# Redesigning a nanobody against a 2Fe-2S ferredoxin-type domain

A leucine on a β-strand, flanked by polar and acidic side chains, marks the site that this nanobody covers. The target is a 2Fe-2S ferredoxin-type domain-containing protein from Bacillales, and the sequence may represent only one of its domains. Every structure and every effect on binding described here comes from computation, not experiment.

Target sequence: MGKFNIHVQPDNRTIESKEGNSILDIASQNGVKIKVGCKGGGCGICKIQVLEGEVERGITSRSVLSLEEIEQGYALSCKAEPKSDVVITYNRK

Starting nanobody: QVQLQESGGGLVQPGGSLRLSCAASGSVPDVTLMGWYRQAPGKQREPVAISNIRGKARYAEPVKGRFTISRDNAQNKVYLQMNSLKPEDTAVYYCWLFERSLFTSSWGQGTQVTVSS

Modelled complex:
């Protein structure tokens, strides 16, 4: 995986991906506070929506991330890695 | 610099409808995403509806089925049709866009939507 830009809303920030790091890892390293529950993708608290670009979602339960949610661009930031430049949004706490 | 101007907010009874409009002006060479966020008193700004350049819409769960986003790419305008409005939809609604060539986004100044019984 190469290096890709991640534009994060509502923060209006652009951060750079690192190979082998999830979007959550990259966000926390750059002071973007995506809510964290479990770290293994079991609870869905780290859910984001990919508005543009592609991500690799990793292995996750369909009870946490349904097919309809995937079609709407949802991913778990704790598992997801960018496959291109991406634009994401999330609900702040 | 991109400038965003919202219109269409106002006061409406529960169950009513409103249509928000937003026009982007200035230097807008490569706008790929346009949409709406909202911020209720005491809450953080949250996504409502966002459309890509091909017209694919993504909605927040509380508004799905009630709100419809559409856009006019030729004029760089985006619209939000809000039906079956509820008091919990009361918020300032912000127009938002993403410009791909600069890899940056812009906010409008917001328009107030109030749904009161």
């Amino acid at each position: 995986m190469g290096k890709f830009n991640i534009h994060v809303q509502p923060d209006n920030r652009t951060i750079e991906s690192k190979e082998g790091n999830s979007i959550l890892d990259i966000a926390s390293q750059n002071g973007v506070k995506i809510k964290v529950g479990c770290k293994g993708g079991g609870c869905g608290i780290c859910k984001i929506q990919v508005l543009e670009g592609e991500v690799e979602r990793g292995i996750t339960s369909r009870s946490v991330l349904s097919l309809e949610e995937i079609e709407q661009g949802y991913a778990l930031s704790c598992k997801a890695e960018p496959k291109s430049d991406v634009v994401i949004t999330y609900n702040r706490k | 610099q991109v400038q965003l101007q919202e219109s269409g907010g106002g006061l409406v009874q529960p169950g009513g409808s409103l249509r928000l409009s937003c026009a982007a002006s200035g230097s807008v060479p490569d706008v790929t995403l346009m949409g709406w966020y909202r911020q209720a008193p005491g809450k953080q700004r949250e996504p409502v509806a966002i459309s890509n350049i091909r017209g694919k819409a993504r909605y927040a769960e509380p508004v799905k089925g009630r709100f419809t986003i559409s856009r006019d790419n030729a004029q760089n305008k985006v619209y939000l049709q809000m039906n079956s409005l509820k008091p919990e939809d009361t918020a300032v609604y912000y127009c938002w866009l993403f410009e791909r060539s600069l890899f940056t986004s812009s906010w409008g100044q917001g328009t107030q939507v109030t749904v009161s019984s």

Numbering runs sequentially along each chain and follows no antibody scheme. Each candidate is made from, and compared with, the parent sequence, which is the best design so far.

## A57V

Nanobody A57, in CDR2, only grazes Q72 on a target helix. With A57V, computed binding stays about level. Valine reaches Q72 no better, so its extra bulk seems to go unused. The parent sequence is kept.

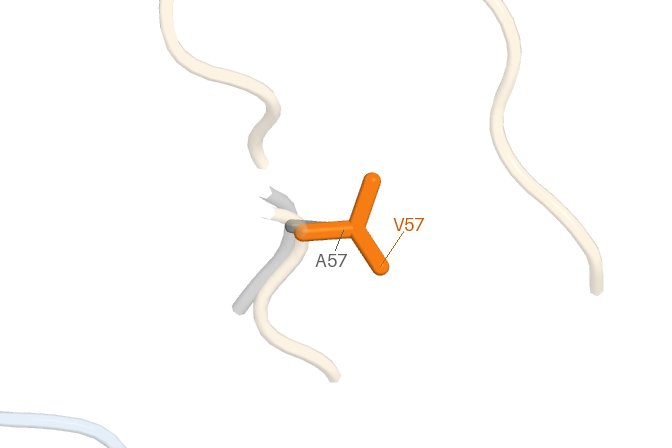
A57V, with no target residue near enough to draw; in all close-ups the old side chain is gray, the new one orange and the target's residues blue. Only one of the repeated predictions is pictured each time, with dashes for its possible hydrogen bonds; the text follows the consensus of the predictions, so the two can differ.

## L33F and S105A

L33, in CDR1, rests on the target's strand residues L51 and V87. S105, in CDR3, hydrogen-bonds to target H7, Q9 and N12. Under L33F and S105A, computed binding drops sharply, and no reliable pose emerges. The ring may be too large or the hydroxyl may be missed; this pair cannot tell us which.

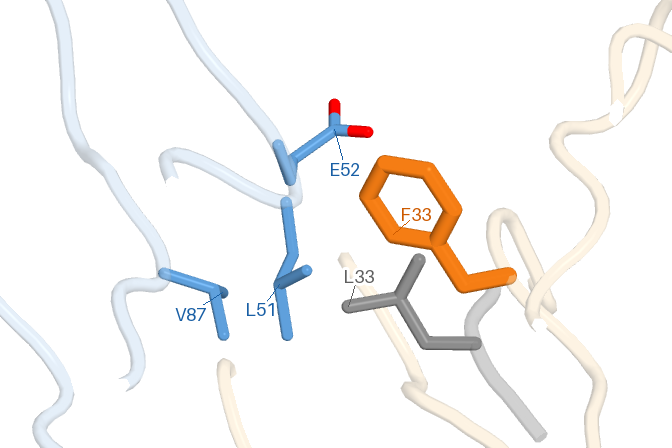
L33F beside target L51, E52 and V87.

## L33I

L33I swaps the leucine lying against target L51 and V87 for its isomer. Computed binding hardly moves. Isoleucine keeps these contacts and also touches E52, suggesting that either aliphatic shape fits. The parent sequence retains leucine.

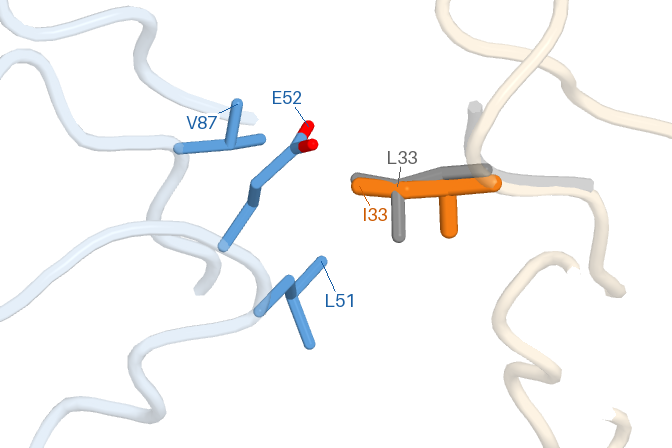
L33I with target L51, E52 and V87.

## L33F

Here L33F is the only mutation, again at the contact with target L51 and V87. Computed binding falls steeply, and the complex cannot be modelled with confidence. Phenylalanine alone is therefore enough to explain the earlier paired loss, probably because its rigid ring crowds a space sized for leucine.

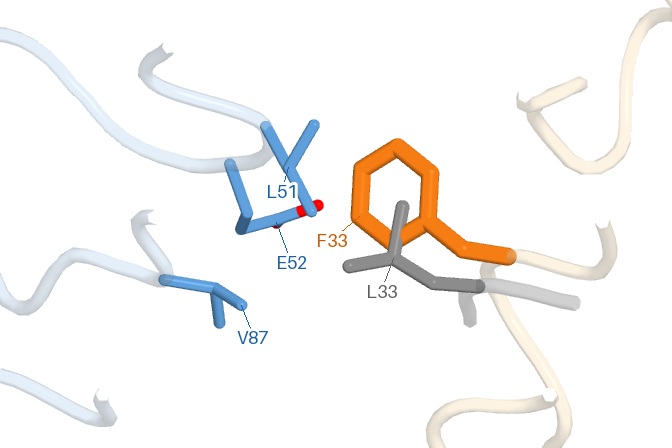
L33F near target L51, E52 and V87.

## A57V and R58Y

A57V, at the edge of target Q72, is now paired with R58Y. In CDR2, R58 lies against target Q49, L51 and Q72 and hydrogen-bonds to the backbone of V50 and Q72. Computed binding goes up, and this candidate becomes the parent sequence.

Y58 keeps the packing without those hydrogen bonds, while V57 remains marginal. Since A57V alone is neutral, the gain probably comes from position 58, where an uncharged side chain may sit more comfortably against L51.

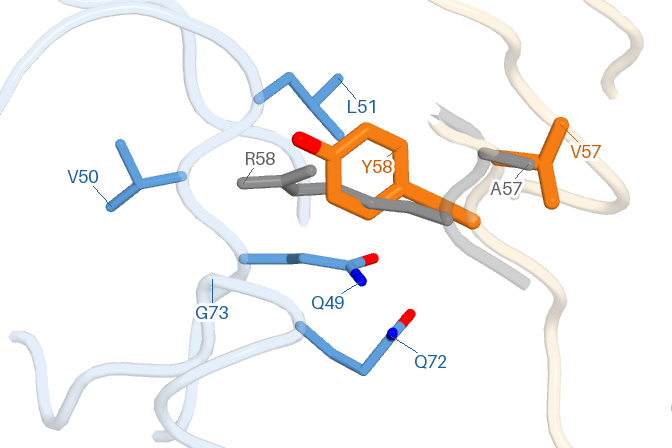
R58Y and A57V with target Q49, V50, L51, Q72 and G73.

## K56H and F98S

K56, in CDR2, hydrogen-bonds to the backbone of target E71, and F98, in CDR3, covers target H7 and V87. K56H with F98S sends computed binding far down, leaving no trustworthy pose. Histidine has less reach than lysine and serine cannot replace a ring's packing, so either could be responsible.

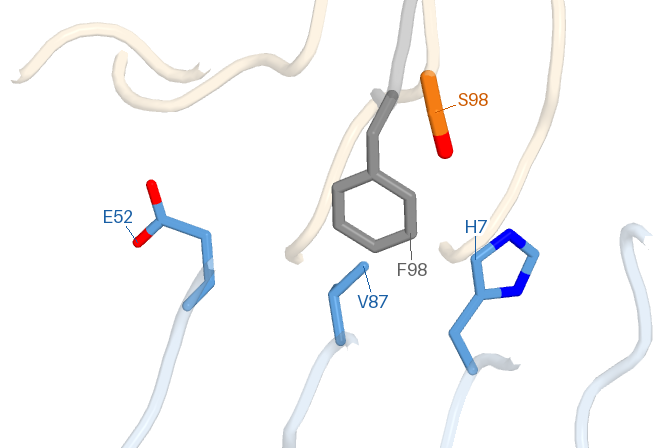
F98S with target H7, E52 and V87.

## T104Q and S105Y

In CDR3, T104 just brushes target H7, while S105 bonds to H7, Q9 and N12. The candidate carrying T104Q and S105Y shows a large fall in computed binding and no dependable pose. Tyrosine may not fit where serine's hydroxyl reaches, although T104Q could also contribute.

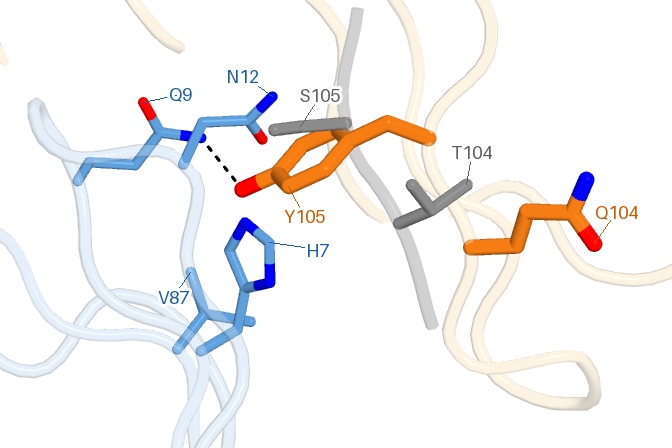
S105Y and T104Q with target H7, Q9, N12 and V87.

## I50F

I50F enlarges a CDR2 side chain that touches target L51. Computed binding rises, and the mutation joins the parent sequence.

F50 spans target L51 and T89, apparently filling room that isoleucine leaves empty. Its neighbours adjust too: nanobody P47 meets target Y90, the V57 backbone bonds to Q72, and Y58 trades its contact with Q49 for one with G73.

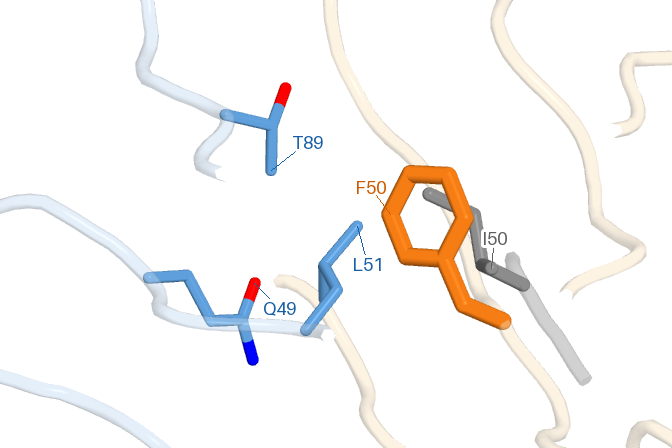
I50F with target Q49, L51 and T89.

## F50V and F103S

F50 bridges target L51 and T89, and F103, in CDR3, lies across target N5, H7, T14 and D85. Shrinking both with F50V and F103S brings computed binding down heavily. No convincing pose remains. Lost nonpolar surface is a plausible cause, but the two effects cannot be separated.

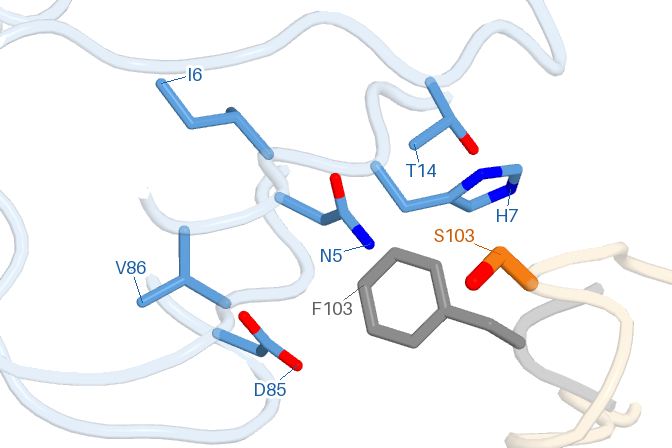
F103S with target N5, I6, H7, T14, D85 and V86.

## Y58Q

Y58Q replaces the ring that contacts target L51, Q72 and G73 with an amide. Computed binding is essentially unchanged, so tyrosine stays.

Q58 still meets L51 and Q72 and bonds to the backbone of V50 and Q72. Meanwhile, nanobody K56 and V57 lose their hydrogen bonds to E71 and Q72. Gains and losses may cancel, and a ring appears optional here.

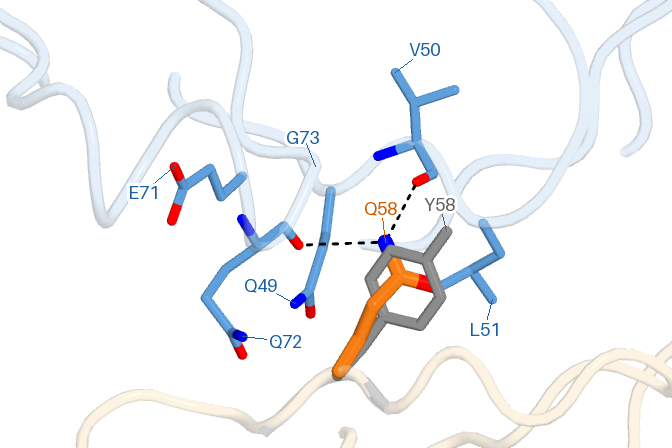
Y58Q with target Q49, V50, L51, E71, Q72 and G73.

## Y59R and W96L

Y59, in CDR2, uses its backbone to bond to target Q49, Q72 and Y74. W96, in CDR3, sits against target Q9 and L51. With Y59R and W96L, computed binding goes down.

R59 loses the bond to Q49, and L96 reaches only Q9. Nanobody Y37 picks up Q9, but L33 leaves V87 and Y58 leaves G73. The interface seems to loosen, though neither mutation can be singled out.

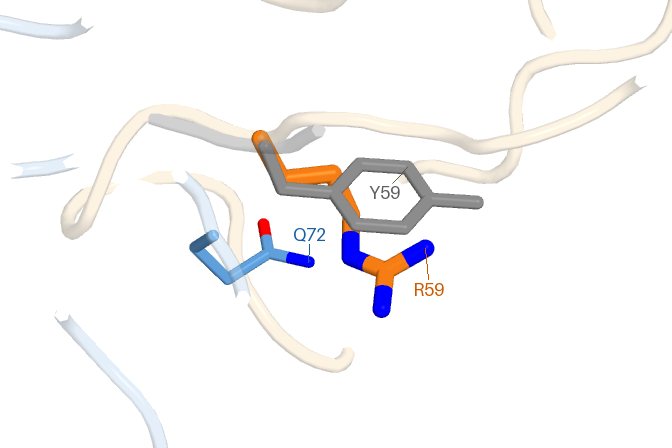
Y59R beside target Q72.

## L33F and Y59M

This candidate combines L33F, at the contact with target L51 and V87, and Y59M, whose position makes backbone bonds to Q49, Q72 and Y74. Computed binding plunges, and no pose is well supported. L33F does as much alone, so we learn little about methionine.

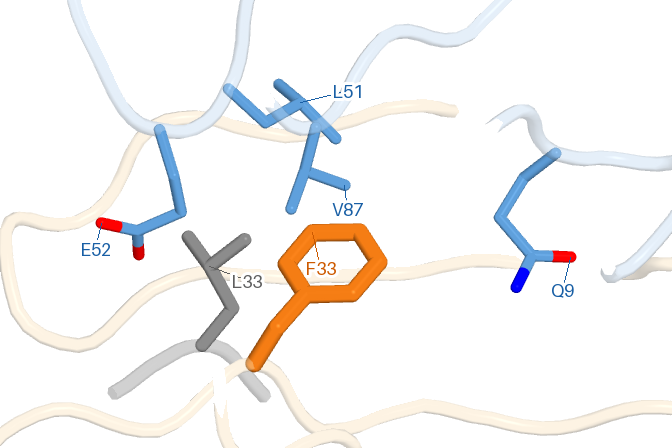
L33F with target Q9, L51, E52 and V87.

## K56R and S105N

In the current parent sequence, K56 bonds to the backbone of target E71, and S105 to H7 and Q9. K56R and S105N both look conservative, yet computed binding goes down by a wide margin.

The pose shifts. R56 bonds to the backbone of V50, E71 and Q72, but N105 only skims H7 and N12. Nanobody Y37 switches its hydrogen bond from T89 to Q9, while T32 loses target E52 and E46 loses N91. Either mutation could drive the shift, and the new contacts apparently fail to repay it.

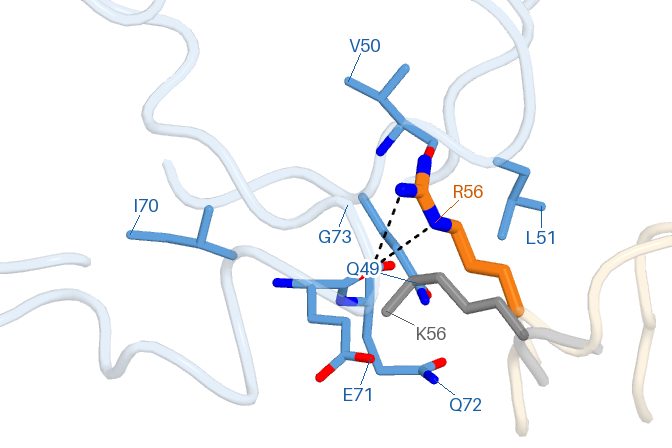
K56R with target Q49, V50, L51, I70, E71, Q72 and G73, the parent nanobody overlaid on the candidate's pose.

## F50Y and V57I

F50Y adds a hydroxyl to the ring on target L51 and T89, and V57I enlarges a residue whose backbone bonds to Q72. Computed binding declines.

Y50 keeps L51 but not T89, and I57 loses the backbone bond. Nanobody E46, P47 and Y58 also give up contacts with N91, T89 and G73, respectively. Either addition may nudge CDR2 out of place.

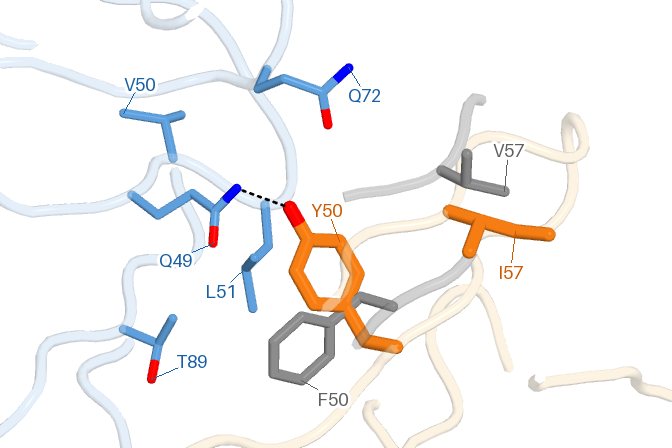
F50Y and V57I with target Q49, V50, L51, Q72 and T89.

## Y58I

Y58I puts a branched aliphatic side chain where tyrosine meets target L51, Q72 and G73. Computed binding holds roughly steady, and the parent sequence stands.

I58 retains L51 and Q72, although nanobody E46 and Y59 lose bonds to N91 and Y74. Tyrosine, glutamine and isoleucine all serve, suggesting that an uncharged cover for L51 and Q72 is sufficient.

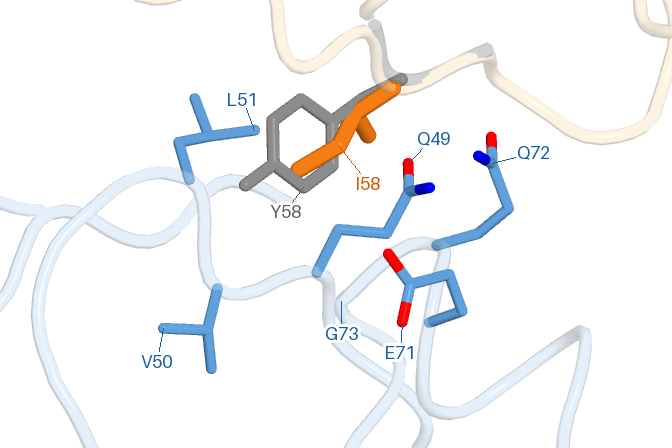
Y58I with target Q49, V50, L51, E71, Q72 and G73.

## V57I and R100E

V57I, at the backbone link to target Q72, now accompanies R100E in CDR3, where arginine lies at the fringe of target E52. A large drop in computed binding follows, with no credible pose. Glutamate would bring a like charge near E52, which makes repulsion plausible, but V57I is never tested alone.

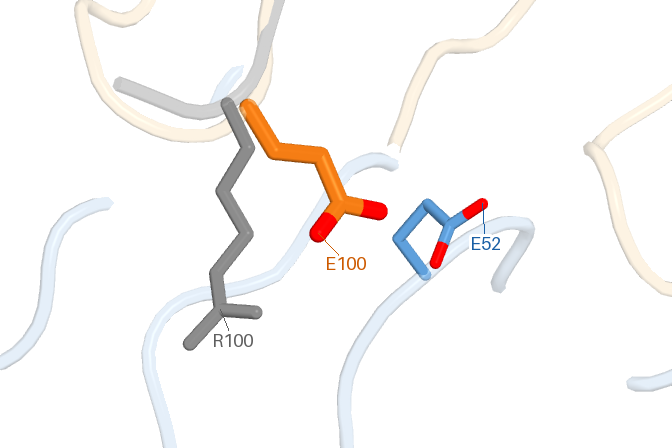
R100E beside target E52.

## L102P and F103L

In CDR3, L102 makes no lasting target contact, while F103 spreads over target N5, H7, T14 and D85. L102P with F103L raises computed binding, and both enter the parent sequence.

P102 stays clear of the target, and L103 touches only H7. Elsewhere, nanobody Y58 bonds to the L51 backbone and E61 engages Y74, while W96 loses L51, S105 its bond to H7, and E46 its bond to N91. These contacts do not clearly explain the gain. Proline may stiffen the loop, or leucine may let it settle differently.

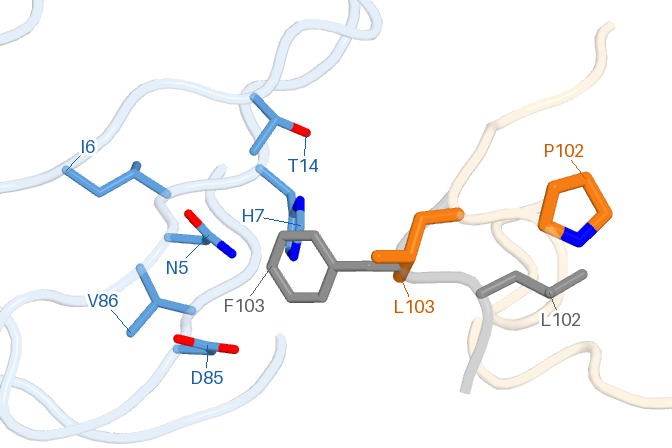
F103L and L102P with target N5, I6, H7, T14, D85 and V86.

## I53R

I53R adds a charge at a CDR2 position with no persistent target contact. Computed binding remains about the same. Arginine finds no steady partner either, which probably explains why, and the mutation is not kept.

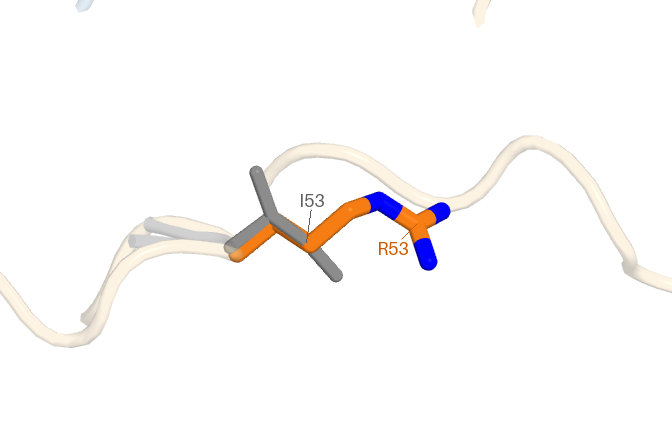
I53R, with no target residue near enough to draw.

## The resulting design

The best design carries I50F, A57V, R58Y, L102P and F103L. Its computed binding is far above that of the starting nanobody, and its interface is predicted with confidence.

Final nanobody: QVQLQESGGGLVQPGGSLRLSCAASGSVPDVTLMGWYRQAPGKQREPVAFSNIRGKVYYAEPVKGRFTISRDNAQNKVYLQMNSLKPEDTAVYYCWLFERSPLTSSWGQGTQVTVSS

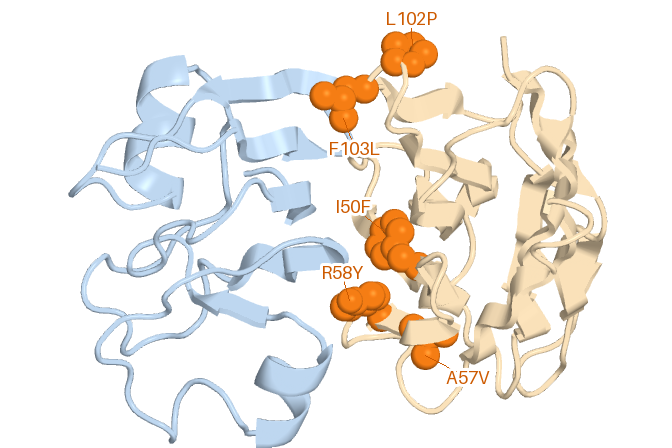
The final complex, with the target pale blue, the nanobody pale orange and the side chains that differ from the start as orange spheres.

## What this target wants from a binder

The predictions favor well-fitted, uncharged packing around target L51. That means leucine or isoleucine at nanobody position 33, phenylalanine at 50 to reach T89, and tyrosine, glutamine or isoleucine at 58.

Polar contacts surround this patch in the final model. Nanobody T32 and R100 engage target E52, K56 and K64 pair with E71 and E68, Y37 bonds to T89, and the backbone at 57 and 59 holds Q72. On the other side, W96, F98 and L103 cover the strand bearing H7 and Q9, with the small, polar S105 bonding to Q9 and N12. The P102 and L103 combination is favored as a pair.

The clearest thing to avoid is phenylalanine at 33. The predictions also argue against enlarging S105, shrinking W96 or F98, replacing K56 or F50, and putting an acid at 100, though each of those warnings rests on candidates with a second mutation.